# Nanobody substitutions against a Fusobacterium GNAT family N-acetyltransferase

The nanobody covers a surface of this Fusobacterium GNAT family N-acetyltransferase formed by several strands, a helix and nearby loops, where hydrophobic side chains lie among charged ones.

Target sequence: MIRFENILKSTLKEQKEIREWRNDPKVRKFMYNSEIINEEQHLKWIDSLKKSENIDVFFIIYAEQKIGIVSVKKISTKIYNWGIYLNNSLEKGKGIGREIGEKFLKFLFTNYEELEIIEYDVISENLISLNLALGLGMKKYKEEKNLTINNKKMNVTYLKITKQDWRKYEKNKNNS

Starting nanobody: EVQLVESGGGLVQAGGSLRLSCVASGITFGFGFKAWYRQPPGNERDWVATIFGGGTYYADSVKGRFTVSRDNAKNTLYLQMNSLEPEDTATYYCWDDFYPIWGQGTLVTVSS

Predicted structure:
Amino acid sequence: MIRFENILKSTLKEQKEIREWRNDPKVRKFMYNSEIINEEQHLKWIDSLKKSENIDVFFIIYAEQKIGIVSVKKISTKIYNWGIYLNNSLEKGKGIGREIGEKFLKFLFTNYEELEIIEYDVISENLISLNLALGLGMKKYKEEKNLTINNKKMNVTYLKITKQDWRKYEKNKNNS
Amino acid sequence: EVQLVESGGGLVQAGGSLRLSCVASGITFGFGFKAWYRQPPGNERDWVATIFGGGTYYADSVKGRFTVSRDNAKNTLYLQMNSLEPEDTATYYCWDDFYPIWGQGTLVTVSS
Repeated sequence: MIRFENILKSTLKEQKEIREWRNDPKVRKFMYNSEIINEEQHLKWIDSLKKSENIDVFFIIYAEQKIGIVSVKKISTKIYNWGIYLNNSLEKGKGIGREIGEKFLKFLFTNYEELEIIEYDVISENLISLNLALGLGMKKYKEEKNLTINNKKMNVTYLKITKQDWRKYEKNKNNS
Repeated sequence: EVQLVESGGGLVQAGGSLRLSCVASGITFGFGFKAWYRQPPGNERDWVATIFGGGTYYADSVKGRFTVSRDNAKNTLYLQMNSLEPEDTATYYCWDDFYPIWGQGTLVTVSS
């Protein structure tokens, strides 16, 4: 019972709640911009999404509650990058992150006919997020070391999954 | 104030070359997606090229003719456009995923 709703179709109150989720220390510390997002910056972000042709951001809805954010960026016609974070409304450890990721990758491959590859990038020390991607069948293909992000030296791991690999993943999951 | 400012547009003959620049101010170009888009007169804005994670990606219509690059020391994104055709006539926009944010645009006119 997981569905995705574009945040631009929701109320302003609901859009403003995203800032609280984004500023949670557990979420913020692994973002490429780890600073507190103030209300003015957040509203500018929402307005910028209205003008964006290559970024979509969705609420994750579980049991009629908004529990987090998934996003997609079009790198090219055939390659998209996705991201995910959850708010604190659900208890961790129930496998919800993997179920969300599975449904979102399926949503992307189903709704974008030319899409061939989904990519994911993560700060390498974010083991929860890295393990989520690996559990979805995504394969590490690169790590960049000593990147300057927010005036800090950080490592970033890059993963991808092809449409063919995704079909194999779904087939194996359905047979187990 | 965060801004992206494009430059280097102008009038060029078919077969010619131009290099566009996009300078960021108010931010340092960081990790993330940076892209070029273009809007032909009277048409929708089209994706041209992306640079991300050390990789570069191109629309089929420009592949082999255009090259996207960045110079971190100069806080600048570039688009080298070679073998220009009249169909490349458009306003070219720089884009960064920080907010995200669009530049103001620079006009390229390719005459036959």

Numbering runs sequentially along each chain, without an antibody scheme. All structures and binding effects here are computed, not measured in a laboratory. Each mutant is built on the running best and compared with it.

## F52Y

Should F52Y be adopted, the target is predicted to be held more tightly. In CDR2, Phe52 rests against target Asp121 and Tyr158. Tyrosine keeps that packing, extends it to Ile75 and Glu119, and hydrogen-bonds to Asn81 and Asp121. Its hydroxyl probably satisfies polar groups that phenylalanine can only cover. This mutant becomes the running best.

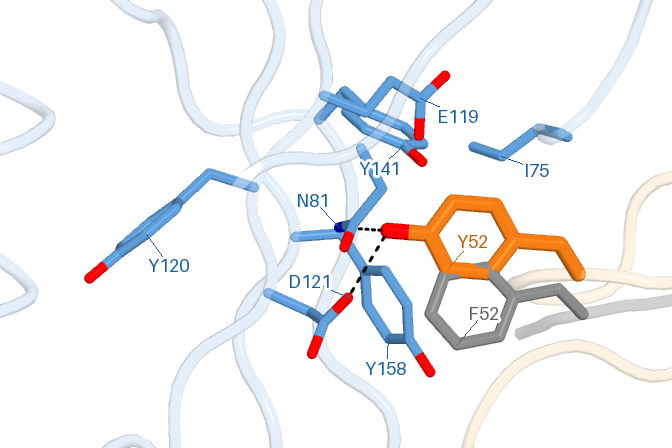
F52Y, with the old side chain gray, the new one orange and target residues, including Asn81, Asp121 and Tyr158, blue. Each close-up shows one of several predicted models, with close polar atoms joined by dashes; the text follows the consensus of the predictions, so the two can differ.

## G53D

The G53D mutant's predicted grip is far looser than before. The backbone of CDR2 Gly53 hydrogen-bonds to target Lys142, but with aspartate no reliable pose emerges. This close approach may depend on glycine's small size or backbone freedom. Gly53 stays.

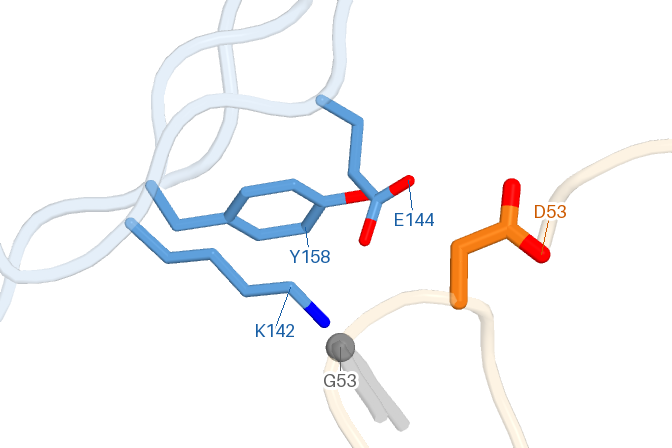
G53D beside target Lys142, Glu144 and Tyr158.

## Y57T

For Y57T, the computed call is weakened binding. CDR2 Tyr57 lies across target Ile75, Ser76 and Ile79, whereas threonine reaches only Ile75. Neighboring contacts reshuffle, but the shorter side chain's poorer coverage of this largely hydrophobic patch is the likely cost. Tyr57 is kept.

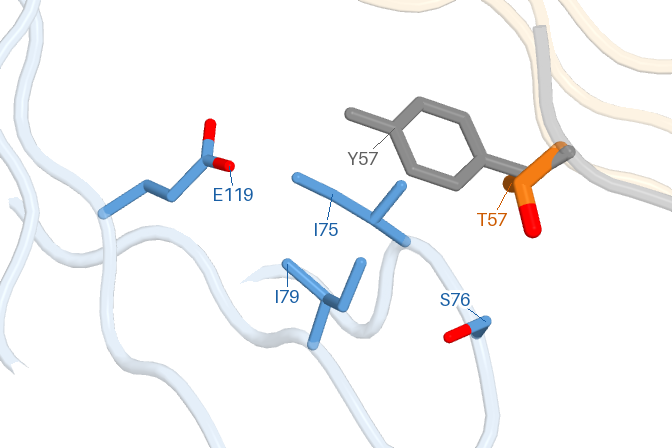
Y57T with target Ile75, Ser76 and Ile79.

## T50S+Y99N+I101M

The predicted consequence of T50S+Y99N+I101M is strengthened binding. In CDR2, Ser50 keeps threonine's hydrogen bond to the target Ile75 backbone but loses the packing. In CDR3, Asn99 gives up tyrosine's backbone hydrogen bond to target Trp45 and grazes Asn33. Met101 brushes target Ser48, where isoleucine has no stable contact. These contacts do not explain the gain, and no substitution can be credited alone. All three carry forward.

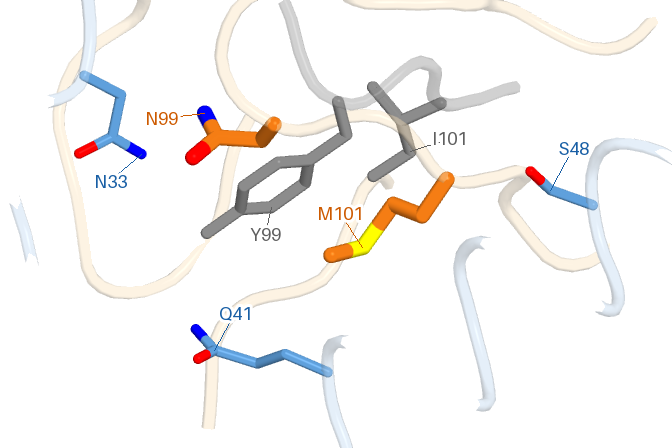
Y99N+I101M near target Asn33, Gln41 and Ser48.

## Y52A

With Y52A made to the binder, the modelled outcome is a steep decline. Alanine removes the ring and hydroxyl that engage target Ile75, Asn81, Glu119, Asp121 and Tyr158, and no dependable pose remains. Tyr52 appears to be an anchor, and it stays.

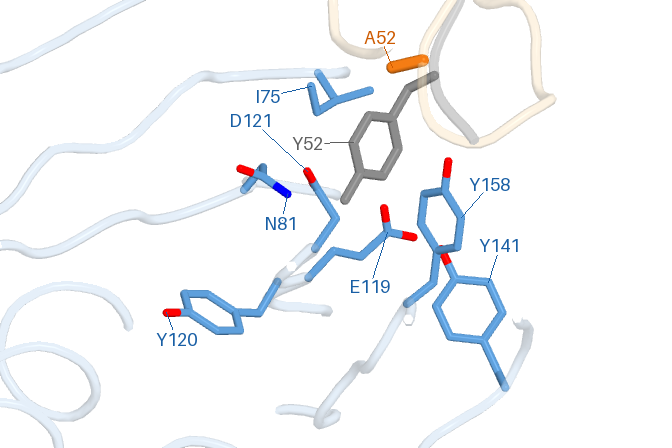
Y52A amid target Ile75, Asn81, Glu119, Asp121 and Tyr158.

## F31G+S50R+F98Y

The predicted affinity of F31G+S50R+F98Y trails the running best by a wide margin. CDR1 Phe31 nestles against target Tyr32, Leu147, Ile149 and Val156, while glycine makes only glancing contacts. Arg50 leans on target Ile75 without serine's hydrogen bond. CDR3 Tyr98 keeps phenylalanine's contact with target Tyr32 but loses Asn33, and the binder shifts position. Vacating the hydrophobic patch plausibly contributes, though the effects cannot be separated. None is kept.

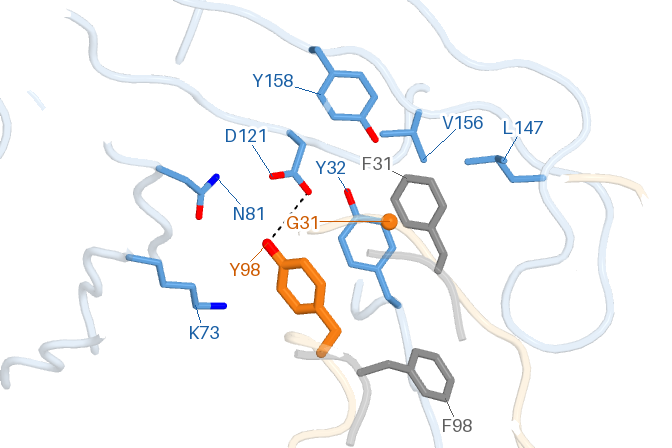
F31G+F98Y with target Tyr32, Leu147, Val156 and Tyr158.

## F33L

Should F33L be adopted, a tighter hold on the target is expected. CDR1 Phe33 touches target Lys73 and Ile75, and leucine touches only Ile75. Meanwhile, binder Phe31, Trp47 and Trp102 gain packing on target Tyr158, Lys74 and Asn54, respectively. A smaller, flexible hydrophobic side chain may let its neighbors settle closer. Leu33 joins the running best.

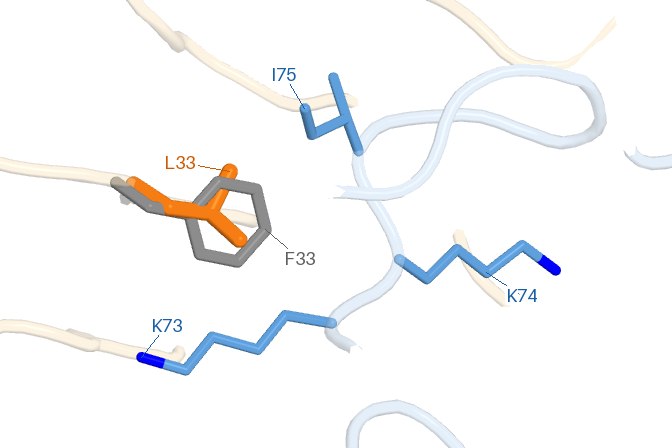
F33L against target Lys73, Lys74 and Ile75.

## Y52R

The Y52R mutant's modelled grip is looser than before. Arginine retains the hydrogen bond to target Asn81 and packing on Ile75 and Tyr158, and forms salt bridges with Glu119 and Asp121. Yet binder Trp47, Tyr57 and Trp95 each lose some packing. Charge pairing apparently cannot replace the fit of a rigid ring, perhaps because burying charges means shedding their water. Tyr52 remains.

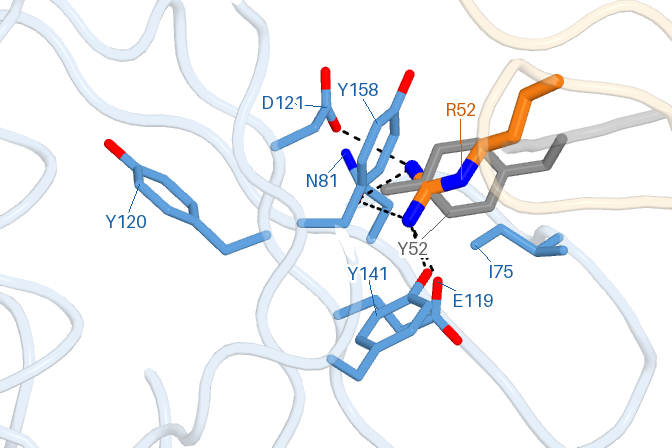
Y52R with target Asn81, Glu119, Asp121 and Tyr158.

## L33Y+S50T+N99G

For L33Y+S50T+N99G, the prediction is weakened binding. Tyr33 keeps leucine's contact with target Ile75, packs against Lys74, and hydrogen-bonds to Asn54 and the Lys74 backbone. Thr50 adds packing on target Ile75, while Gly99 loses the hydrogen bond that Asn99 now makes with target Asn33. That loss or the renewed bulk at binder position 33 may outweigh the new contacts. The set is dropped.

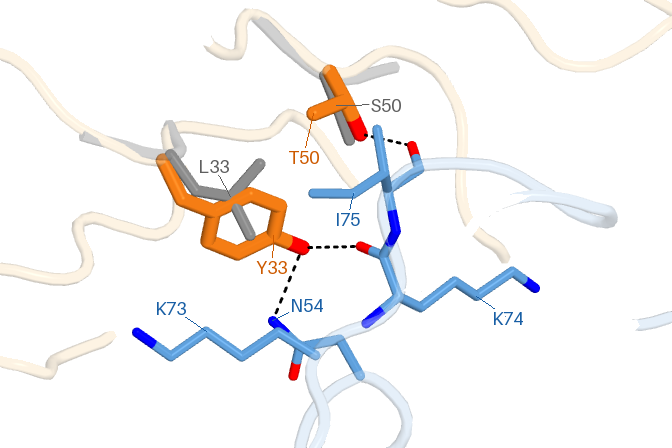
L33Y+S50T beside target Asn54, Lys74 and Ile75.

## G54Y+F98V+P100Y

The computed consequence of G54Y+F98V+P100Y is greatly weakened binding. CDR2 Gly54 only skims target Lys142, whereas tyrosine packs against it and Tyr141. Val98 keeps target Tyr32 but loses Asn33. In CDR3, Tyr100 extends proline's contact with target Trp45 to Ser48 and Ile55, hydrogen-bonding to Ser48. However, binder Tyr52 loses its bond to target Asn81. Replacing glycine and proline may distort the loops despite the added contacts. The running best stands.

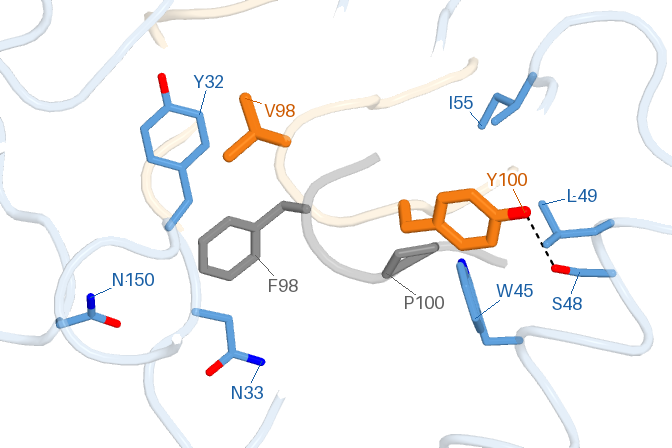
P100Y+F98V near target Tyr32, Asn33, Trp45, Ser48 and Ile55.

## F31I+S50T+F98I

With F31I+S50T+F98I, the predicted outcome for binding is essentially no change. Ile31 holds target Tyr32, Leu147 and Ile149 but gives up Val156 and Tyr158. Ile98 keeps target Tyr32 without Asn33, and Thr50 adds packing on Ile75. Aliphatic side chains seem able to stand in for both rings, at least in this combination. The running best is retained.

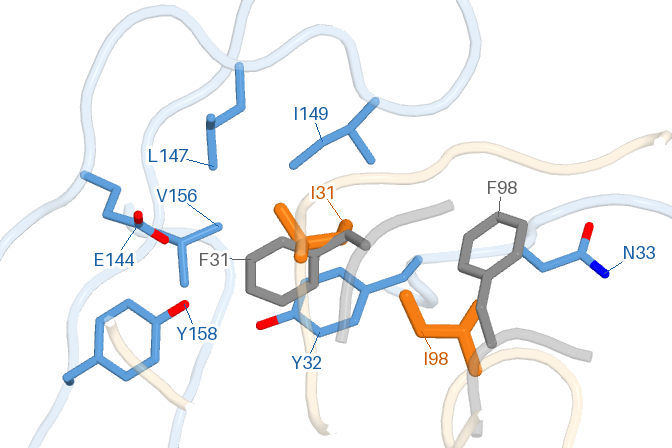
F31I+F98I with target Tyr32, Asn33, Leu147 and Ile149.

## F31Y+Y52R+W95L

The expected affinity of F31Y+Y52R+W95L falls far below that of the running best. Tyr31 gains hydrogen bonds to target Glu144 and Tyr158 but loses Ile149, and Arg52 again pairs with Glu119 and Asp121. CDR3 Trp95 rests on target Ser48 and Ile55, while leucine merely grazes Asn54. Y52R is unfavorable alone, and losing the tryptophan's broad surface may deepen the decline. None carries forward.

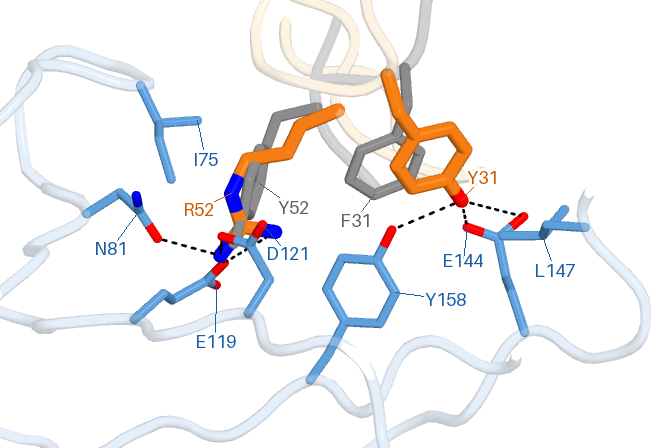
Y52R+F31Y with target Glu119, Asp121, Glu144 and Tyr158.

## W95N

Should W95N be adopted, the target is predicted to be held more weakly. Asparagine trades packing on target Ser48 and Ile55 for a hydrogen bond to Asn54. The salt bridge from binder Asp97 to target Lys73 also disappears, as does the bond from binder Tyr52 to target Asn81. The large ring probably supports the surrounding interface, so Trp95 stays.

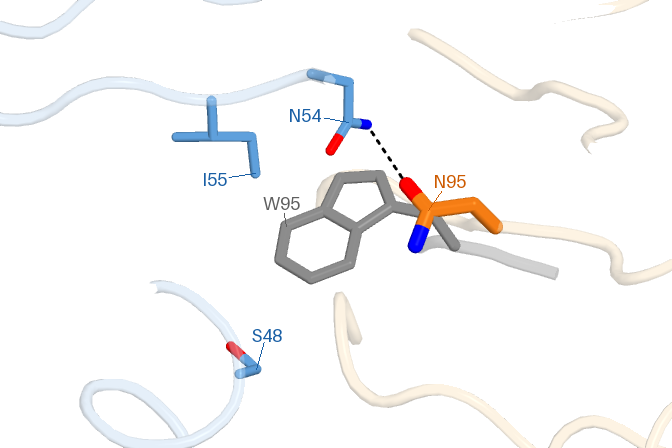
W95N beside target Ser48, Asn54 and Ile55.

## L33P

The L33P mutant's computed grip is much looser than before. Proline still touches target Ile75, so the direct contact explains little. Elsewhere, binder Trp47 loses target Ile75 and Trp95 loses Ser48. Proline restricts the backbone and lacks an amide hydrogen, which may misshape CDR1. Leu33 is kept.

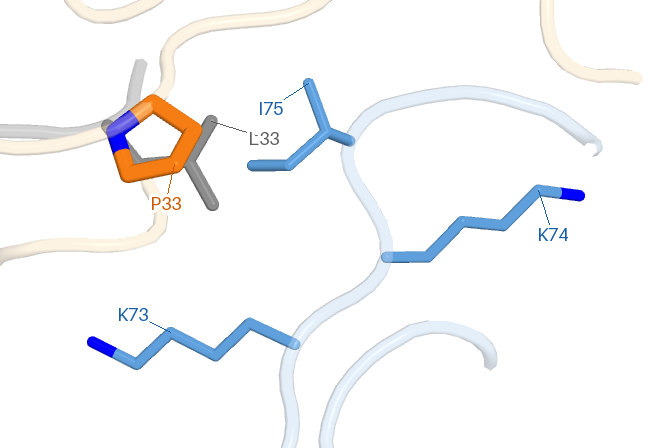
L33P against target Lys73, Lys74 and Ile75.

## Y57S

For Y57S, the modelled call is sharply weakened binding. Where tyrosine covers target Ile75, Ser76 and Ile79, serine scarcely reaches Ile75. The binder shifts, and its Trp47 loses target Lys74 and Ile75. Together with Y57T, this suggests that the patch needs a broad side chain. Tyr57 remains.

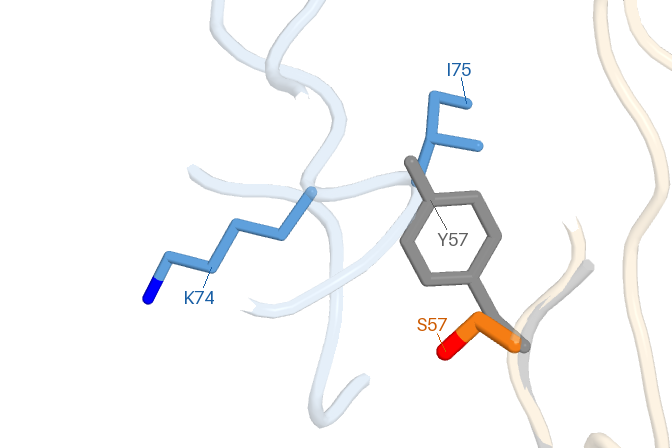
Y57S near target Lys74 and Ile75, with the old binder laid onto the new pose.

## The resulting design

The overall best carries F33L+T50S+F52Y+Y99N+I101M. It is predicted to bind far better than the starting nanobody, with a confidently modelled interface.

Final nanobody: EVQLVESGGGLVQAGGSLRLSCVASGITFGFGLKAWYRQPPGNERDWVASIYGGGTYYADSVKGRFTVSRDNAKNTLYLQMNSLEPEDTATYYCWDDFNPMWGQGTLVTVSS

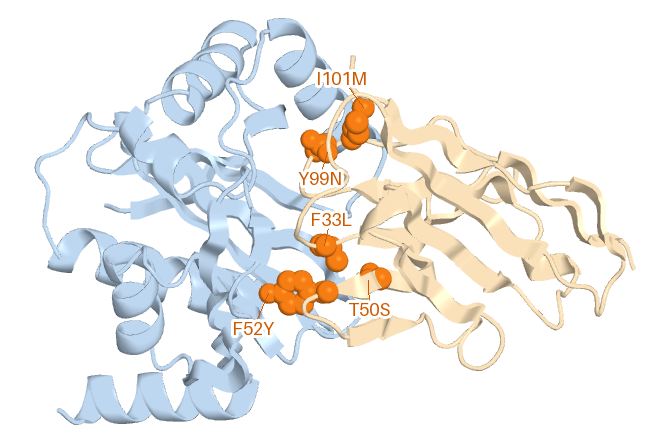
The final complex, with the target pale blue, the binder pale orange and side chains that differ from the start as orange spheres.

## What this target wants

The predictions favor tyrosine at binder position 52, combining ring packing with hydrogen bonds to target Asn81 and Asp121. They favor glycine at 53 beside target Lys142, a broad ring at 57 over Ile75, Ser76 and Ile79, and tryptophan at 95 against Ser48 and Ile55. At 33, leucine is the preferred partner for target Ile75.

Binder positions 31 and 98 appear to need hydrophobic side chains around target Tyr32, though not necessarily aromatic ones. Serine or threonine at 50 supplies the hydrogen bond to the target Ile75 backbone. Asn99 and Met101 have support only as part of a combination.

The predictions argue against shrinking binder positions 52, 57 or 95, and against arginine at 52, aspartate at 53 or proline at 33. New salt bridges and hydrogen bonds are not expected to pay when they cost the packing that seats the binder.